# Changing a nanobody's interface with a tail terminator protein

Target, the tail terminator: MTNTPANAVTREAAWLTTFGDGLPALLKANGGPWDVIQAYMPRTPAAQKTQLYVLRRRWQTDRLSIGRRLPSYHFHLVAYWPIGATTTGTQIAETEQAAFDNALYLLVQRIEGFATDHSHGGRFLSVAEAPPTTVIDVEYGDPAHAISAGFLTATVTYTADDQDYTA

Starting nanobody: QVQLQESGGGLVQAGGSLRLSCAASGRTSSIFMTGWFRQAPGKEREFVAAIDLDIDKTNYADSVKGRFTISRDNAKNTVYLQMNSLKPEDTAVYYCAALGLTDNYSFYAYWGQGTQVTVSS

A model of the two together, with the target as the first chain:
Amino acid sequence: MTNTPANAVTREAAWLTTFGDGLPALLKANGGPWDVIQAYMPRTPAAQKTQLYVLRRRWQTDRLSIGRRLPSYHFHLVAYWPIGATTTGTQIAETEQAAFDNALYLLVQRIEGFATDHSHGGRFLSVAEAPPTTVIDVEYGDPAHAISAGFLTATVTYTADDQDYTA
Amino acid sequence: QVQLQESGGGLVQAGGSLRLSCAASGRTSSIFMTGWFRQAPGKEREFVAAIDLDIDKTNYADSVKGRFTISRDNAKNTVYLQMNSLKPEDTAVYYCAALGLTDNYSFYAYWGQGTQVTVSS
């Protein structure tokens, strides 16, 4: 199946929700920490939910030959973690920050394909694999802003490489 | 919404076979993955088998590989789990689970109510 920029986002988001592949489950319904995993960002984030939105920041294509392209998709995942997501009746900033760290760690473990499937179930040629230069980057939002916004935030960036044939 | 109904559970002797069915109704065209889990008394729910409809791929837990086969019938919106060479350790409630995409790009998991499989020595 050939990816386009739009279906690449949807297919990666779908893969993040799958189970039974030996990788950490992410959806809460499957035992993970995320209430919402969604392709593209909604106009307004859901209230009181741990949320993961899959975007692409950039995509590009290299020409290998006349009939062959090597597309790359730079995924940009946006994470929202509500203050009080894990604590009952009390918002403890340190506890929520630690819970957020753990949830992001599971996400990174899944993206890396720890059990050797770097194709994300065959959706791409290779995802987050080509060291030494390809890394999964996790950048946290400003904690001071989190108090006024009600969410801890982070972005996770990585690249999926693919292969496309044109006639 | 999607509703899932399991069937085919029962009592069987060790070495026997059963076929479980998971019939889906509702917005079934949005389903891209279906699988089976099981839970024995006093144990955590565990993965058994899955079929990813988007890439046409199956996966199995190591404990059932070679004995269980997951398959589908798209005309009936039904996924099957063929269980052969059953062992007492396979005794559990078996749950069907499905992943679906909604109109707003959200992904939801749906679960059936379970069907009991009992394997006697």
């Amino acid at each position: 199946m050939t990816n386009t920029p739009a279906n690449a986002v949807t297919r990666e988001a779908a893969w993040l929700t799958t189970f039974g592949d030996g990788l950490p489950a992410l959806l809460k319904a499957n035992g993970g920490p995320w209430d919402v995993i969604q392709a593209y960002m909604p106009r307004t984030p859901a209230a009181q939910k741990t949320q993961l939105y899959v975007l692409r920041r950039r995509w590009q294509t290299d020409r290998l030959s006349i009939g062959r392209r090597l597309p790359s998709y730079h995924f940009h995942l946006v994470a929202y973690w509500p203050i009080g997501a894990t604590t009952t009746g009390t918002q403890i900033a340190e506890t929520e920050q630690a819970a957020f760290d753990n949830a992001l760690y599971l996400l990174v473990q899944r993206i890396e394909g720890f059990a050797t499937d770097h194709s994300h179930g065959g959706r791409f040629l290779s995802v987050a694999e080509a060291p030494p230069t390809t890394v999964i980057d996790v950048e946290y939002g400003d904690p001071a802003h989190a108090i006024s916004a009600g969410f801890l935030t982070a972005t996770v960036t990585y690249t999926a490489d693919d292969q496309d044939y044109t006639a | 919404q999607v509703q899932l109904q399991e069937s085919g559970g029962g009592l069987v002797q060790a070495g026997g076979s059963l076929r479980l069915s998971c019939a889906a109704s509702g917005r079934t065209s949005s389903i891209f993955m279906t699988g089976w889990f099981r839970q024995a008394p006093g144990k955590e729910r565990e993965f058994v088998a899955a079929i990813d409809l988007d890439i046409d791929k199956t996966n199995y837990a190591d404990s059932v590989k070679g004995r269980f086969t997951i398959s589908r019938d798209n005309a009936k919106n039904t996924v099957y789990l063929q269980m052969n060479s059953l062992k007492p350790e396979d005794t559990a409630v078996y749950y069907c689970a499905a992943l679906g995409l909604t109109d707003n790009y959200s992904f939801y998991a749906y679960w059936g109510q379970g069907t009991q499989v009992t394997v006697s020595s």

The site spans a helical stretch of the target (T10 to T17), the following loop around F19, a strand (V36 to A39), and loops carrying A29, N30, D117 and R123. The starting nanobody surrounds target F19 with hydrophobic side chains, forms salt bridges through CDR2, and lays CDR3 against the helix and strand.

All structures and binding outcomes here come from prediction, not measurement. Numbering is sequential along each chain, without an antibody scheme, and residues belong to the nanobody unless marked as the target's. Each variant is compared with the parent sequence, the best design so far.

## F32L/D54S

F32 in CDR1 rests on target A14, and D54 in CDR2 forms a salt bridge with target R11. Is F32L/D54S predicted to bind better or worse than the parent sequence?

Result: Far worse; predicted binding drops sharply. No reliable pose emerges. Losing the aromatic ring, the charge pair or both could be responsible.

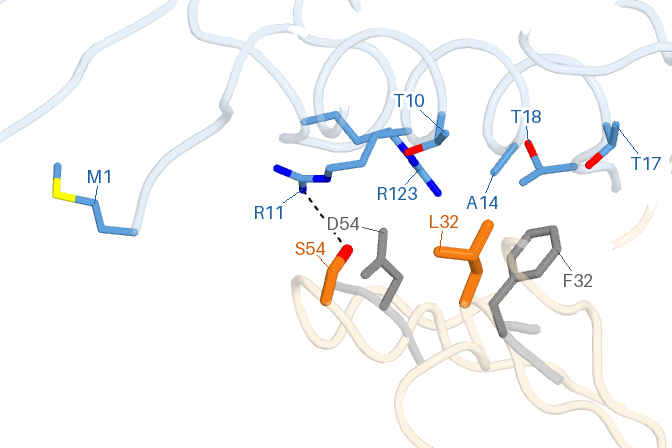
F32L/D54S near target R11 and A14, with old side chains gray, new ones orange and target residues blue. The close-ups each come from a single predicted structure, whose polar contacts are dashed; the discussion ignores those that don't recur across predictions.

## G35V/L99S

G35 in CDR1 grazes target F19, while L99 in CDR3 lies against target T17, T18 and F19. Does G35V/L99S make a better or a worse predicted binder?

Result: A much worse predicted binder, with no trustworthy placement. Serine probably strips hydrophobic cover from target F19, and valine may crowd it.

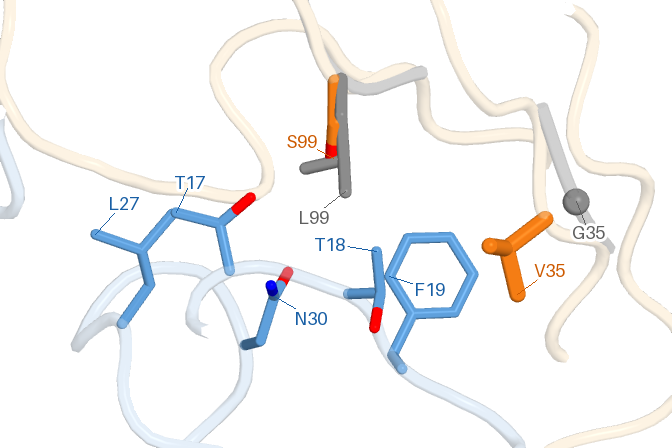
G35V/L99S laid onto the parent's pose, near target T17, T18 and F19.

## A109L

A109 in CDR3 only just reaches target A29 and N30. Does predicted binding rise after A109L?

Result: Yes, predicted binding rises greatly. L109 packs against target F19, A29 and N30, and F107 gains a backbone-to-backbone hydrogen bond with target I37. The longer hydrophobic side chain seems to fill space that alanine leaves open, perhaps settling CDR3 against the strand. A109L joins the parent sequence.

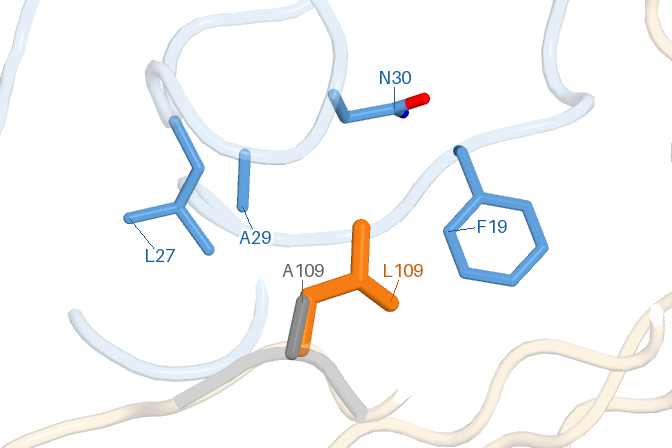
A109L beside target F19, L27, A29 and N30.

## T34S/G35Y

T34 and G35 in CDR1 both have only marginal contact with target F19. Does T34S/G35Y leave predicted binding unchanged?

Result: No, predicted binding goes down steeply, and the binding geometry becomes uncertain. Tyrosine may be too bulky for glycine's place, though T34S could contribute.

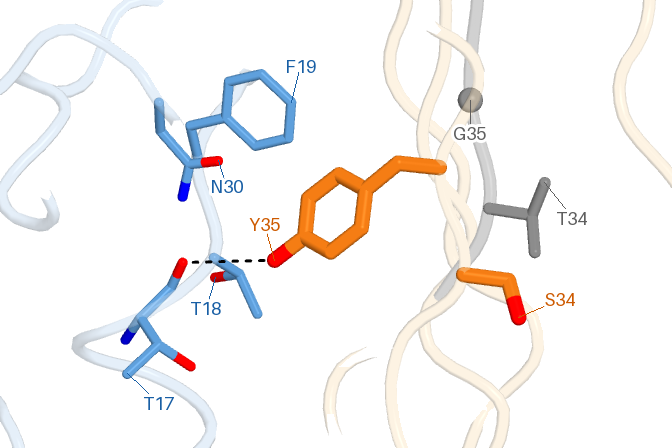
T34S/G35Y near target T18, F19 and N30.

## L101F/F107V

In CDR3, L101 has no consistent target contact. F107 covers target A13, A14, T17 and Q38, and its backbone bonds to target I37. Should L101F/F107V be expected to bind better or worse?

Result: Better; predicted binding improves. F101 lies on target T10, A13 and A14, while V107 retains target T17 and the backbone bond. S106 gains packing with target Q38, and L109 loses it with target N30. The helix's small alanines plausibly offer a flat bed for a ring, now supplied from position 101. Neither change can be credited alone, and both are carried forward.

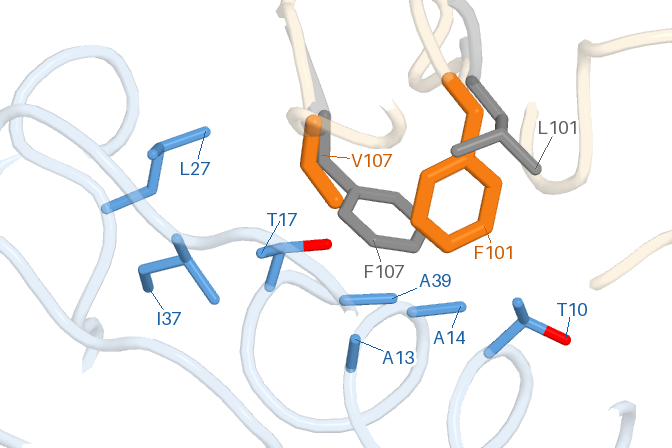
L101F/F107V with target T10, A13, A14, T17 and I37.

## L99Y

L99 now contacts target T17 and F19. Would you expect L99Y to give a better or a worse binder?

Result: A far worse binder in the prediction. Without a dependable pose, the reason is a guess: tyrosine's rigid ring and polar hydroxyl may fit poorly where leucine nestles.

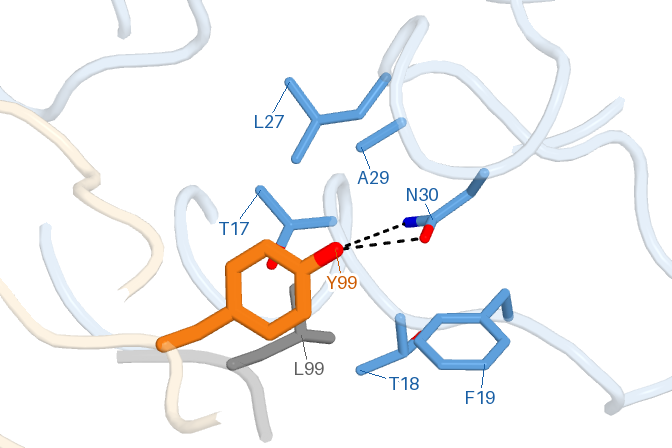
L99Y near target T17, F19, L27 and N30.

## F32G/V107K

F32 touches target A14, while V107 meets target T17 and pairs with the backbone of target I37. Does modelled binding rise after F32G/V107K?

Result: No, modelled binding falls a long way, leaving no convincing complex. Glycine removes a packing surface and lysine brings charge into largely nonpolar surroundings; either could hurt.

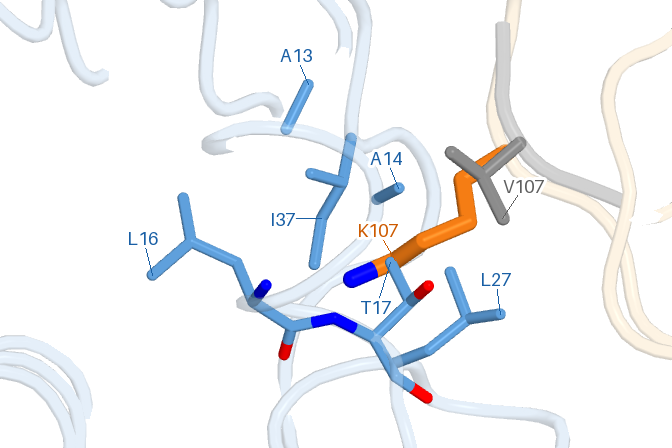
V107K laid onto the parent's pose, near target A13, T17, L27 and I37.

## M33Q/I55V

M33 in CDR1 sits against target T18 and F19, and I55 in CDR2 against target G121. Is predicted binding unchanged by M33Q/I55V?

Result: No, predicted binding goes up. Q33 preserves the packing and adds a hydrogen bond to the backbone of target F19, while V55 contacts target G122 instead. An amide satisfying the loop's backbone is a plausible explanation, although V55 may also help. Both changes enter the parent sequence.

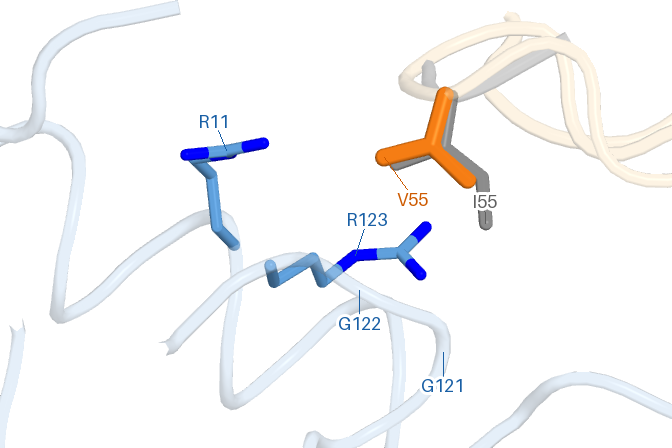
I55V beside target G121, G122 and R123.

## F101I/L109A

F101 covers target T10, A13 and A14, and L109 currently touches target A29 and N30. Is F101I/L109A predicted to bind better or worse?

Result: Much worse; predicted binding drops, and the nanobody cannot be placed reliably. Undoing the helpful A109L probably accounts for some of this, and isoleucine may cover the helix less well than a ring.

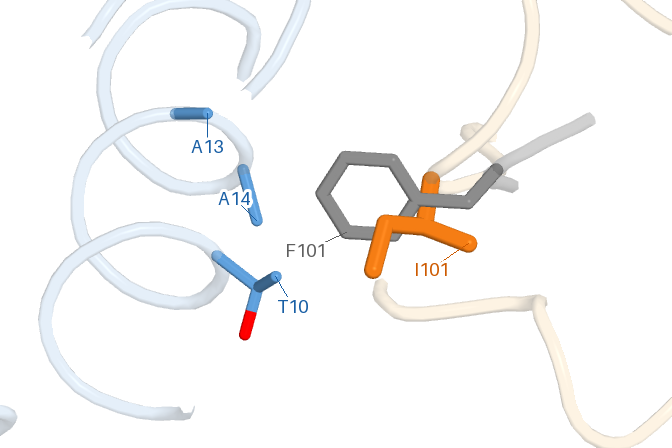
F101I laid onto the parent's pose, near target T10, A13 and A14.

## F32V/S106D

F32 now spans target A14 and T18, and S106 in CDR3 leans on target Q38. Does F32V/S106D yield a better or a worse predicted binder?

Result: A far worse predicted binder. V32 keeps only target A14, and D106 merely brushes target V36, I37 and Q38. L109 regains target F19, but that apparently cannot offset thinner packing on both helix and strand.

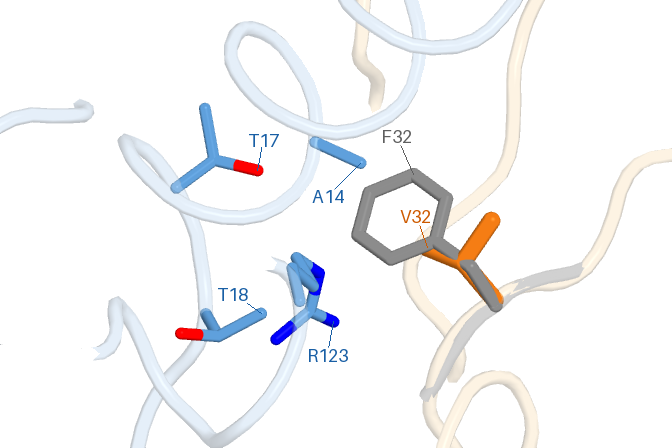
F32V near target A14, T17 and T18.

## F32Y/L109G

F32 rests on target A14 and T18, and L109 on target A29 and N30. Does computed binding rise after F32Y/L109G?

Result: No, computed binding falls sharply. Y32 keeps the ring's contacts, but G109 has no lasting contact, and Y105 loses its packing with target Y40. The missing leucine is the likelier cause, though a cost from the new hydroxyl cannot be excluded.

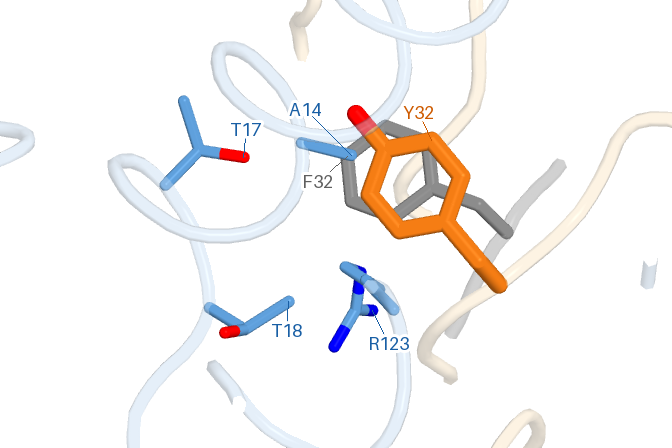
F32Y beside target A14, T18 and R123.

## Q33N

Q33 contacts target T18 and F19 and hydrogen-bonds to the latter's backbone. Does Q33N leave predicted binding unchanged?

Result: Yes, predicted binding is about the same. N33 makes the same contacts, hydrogen bond included, suggesting that either amide can reach. The parent sequence keeps Q33.

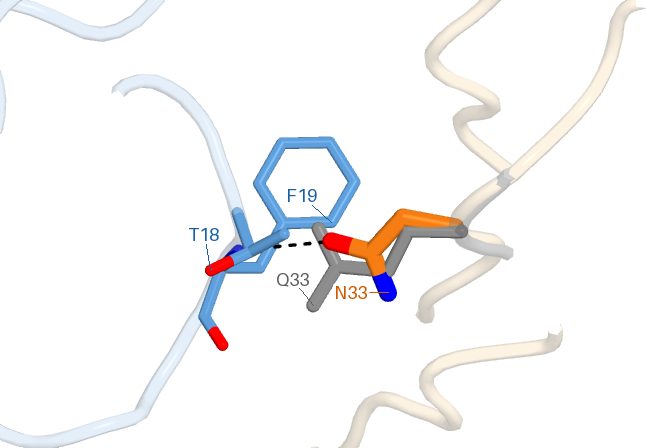
Q33N with target T18 and F19.

## L99F/F101S

L99 lies against target T17, T18 and F19, and F101 against target T10, A13 and A14. Is L99F/F101S expected to bind better or worse?

Result: Far worse; predicted binding drops, with no credible pose. Serine probably leaves the helix uncovered, while extra bulk at position 99 may add strain.

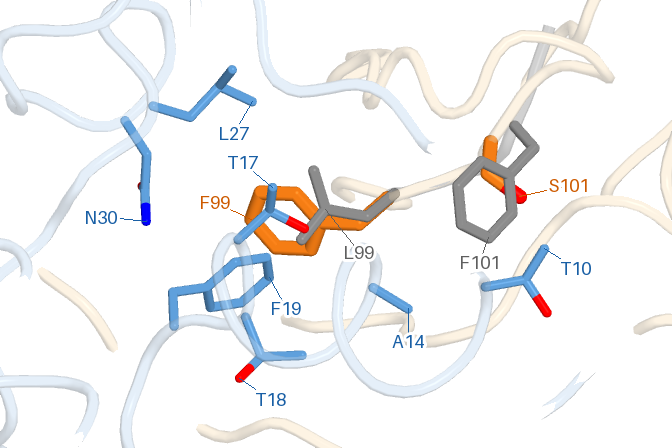
L99F/F101S laid onto the parent's pose, near target T10, A14, T17 and F19.

## K57R/L99F

K57 in CDR2 now scarcely reaches target D117, and L99 contacts target T17, T18 and F19. Does K57R/L99F make a better or a worse predicted binder?

Result: A worse predicted binder. Yet F99 extends to target L27 and N30, and R57 forms salt bridges with target D21 and D117 and touches target G121. R57 also approaches the like charge of target R123, while D54 trades its salt bridge with target R11 for a backbone hydrogen bond and stops packing against target R123. Repulsion or rearrangement may outweigh the gains, but the contacts do not settle it.

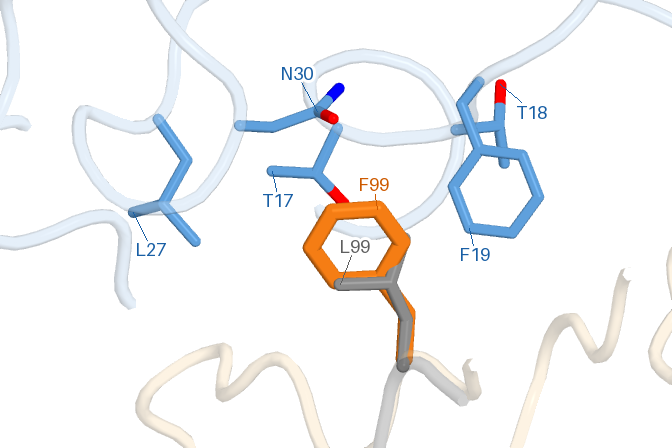
L99F among target T17, T18, F19, L27 and N30.

## F32R/S106N

F32 meets target A14 and T18, and S106 meets target Q38. Does predicted binding rise with F32R/S106N?

Result: No, predicted binding falls heavily. R32 retains only target A14, while N106 still touches target Q38. V107 gains packing with target A13 and I37, and D54 loses it with target R123. Arginine may be a poor substitute for the ring near that positive residue, although its effect is not isolated.

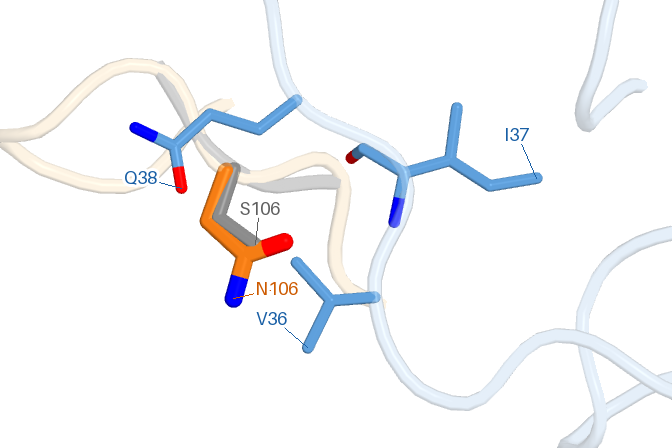
S106N beside target V36, I37 and Q38.

## F32S

The ring of F32 lies across target A14 and T18. Does F32S leave modelled binding unchanged?

Result: No, modelled binding goes down. S32 only skims target A14. This single change supports the inference that a large nonpolar surface here contributes useful packing.

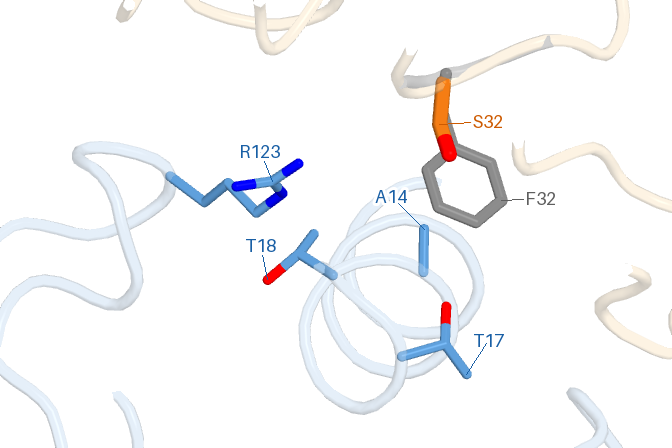
F32S near target A14, T17 and T18.

## D52M/L109Y

D52 in CDR2 forms a salt bridge with target R123, and L109 contacts target A29 and N30. Is D52M/L109Y predicted to bind better or worse?

Result: Much worse; predicted binding drops. M52 makes only glancing contacts, and packing is lost between D54 and target R123 and between L99 and target T18. Y109 lies against target F19, A29 and N30 and hydrogen-bonds to the last. The broken salt bridge is the likelier cause, but tyrosine's bulk could also shift the fit.

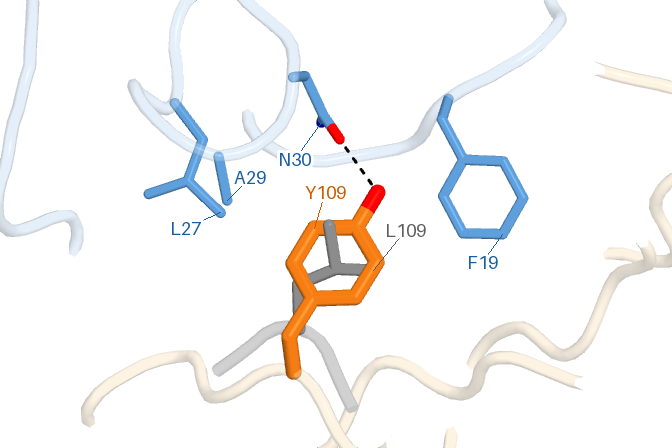
L109Y with target F19, L27, A29 and N30.

## G35I/Y105Q

G35 lightly touches target F19. Y105 in CDR3 covers target T10, A39 and Y40 and pairs backbones with target A39. Is G35I/Y105Q a better or a worse predicted binder?

Result: A worse predicted binder. Q105 keeps target A39 and the backbone bond but loses target T10 and Y40. I35 packs against target F19 while A50 ceases to, and D54 loses packing with target R123. Position 35 can evidently hold a side chain, perhaps by displacing a neighbour, and losing the tyrosine ring probably carries a cost.

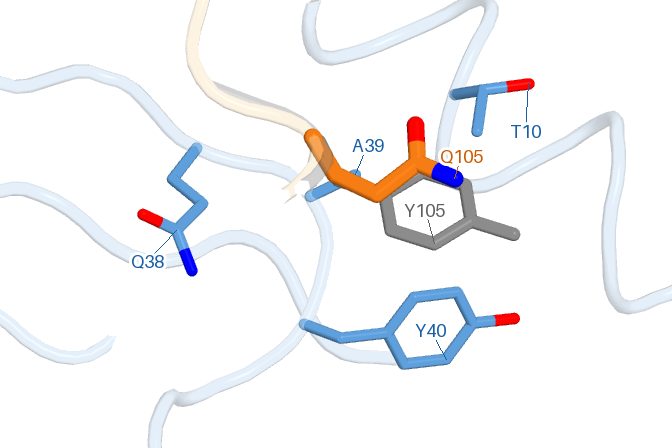
Y105Q near target T10, Q38, A39 and Y40.

## The best design

The best design carries M33Q/I55V/L101F/F107V/A109L. It is predicted to bind far better than the start, and its interface is modelled with confidence.

Final sequence: QVQLQESGGGLVQAGGSLRLSCAASGRTSSIFQTGWFRQAPGKEREFVAAIDLDVDKTNYADSVKGRFTISRDNAKNTVYLQMNSLKPEDTAVYYCAALGFTDNYSVYLYWGQGTQVTVSS

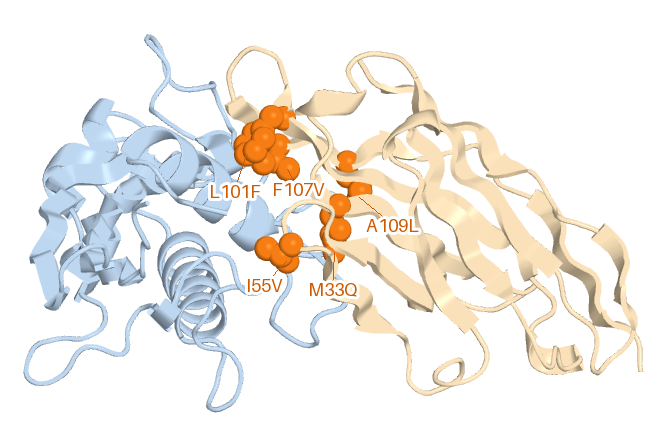
The final complex, with the target pale blue, the nanobody pale orange and side chains that differ from the start as orange spheres.

## What this target wants from a binder

The predictions favor a close hydrophobic fit around target F19, supplied by framework F37 and F47 together with A50 and L99. Leucine at 109, reaching target A29 and N30, gives the clearest single gain. At 33, either glutamine or asparagine can bond to the loop's backbone.

Along the target helix, they favor aromatic rings at 32 and 101, the latter paired with valine at 107. The backbones of Y105 and V107 bond to the target strand, with the tyrosine ring reaching target T10 and Y40 and a small serine at 106 against target Q38. Acidic residues at 52 and 54 complement target R123 and R11, beside a compact V55.

The predictions argue against shrinking 32, 101 or 109, replacing L99 or Y105, enlarging G35, placing charge at 106 or 107, and removing the CDR2 acids. Much of that evidence comes from paired changes, so it is firmest at 32, 99 and 109, where single changes support it.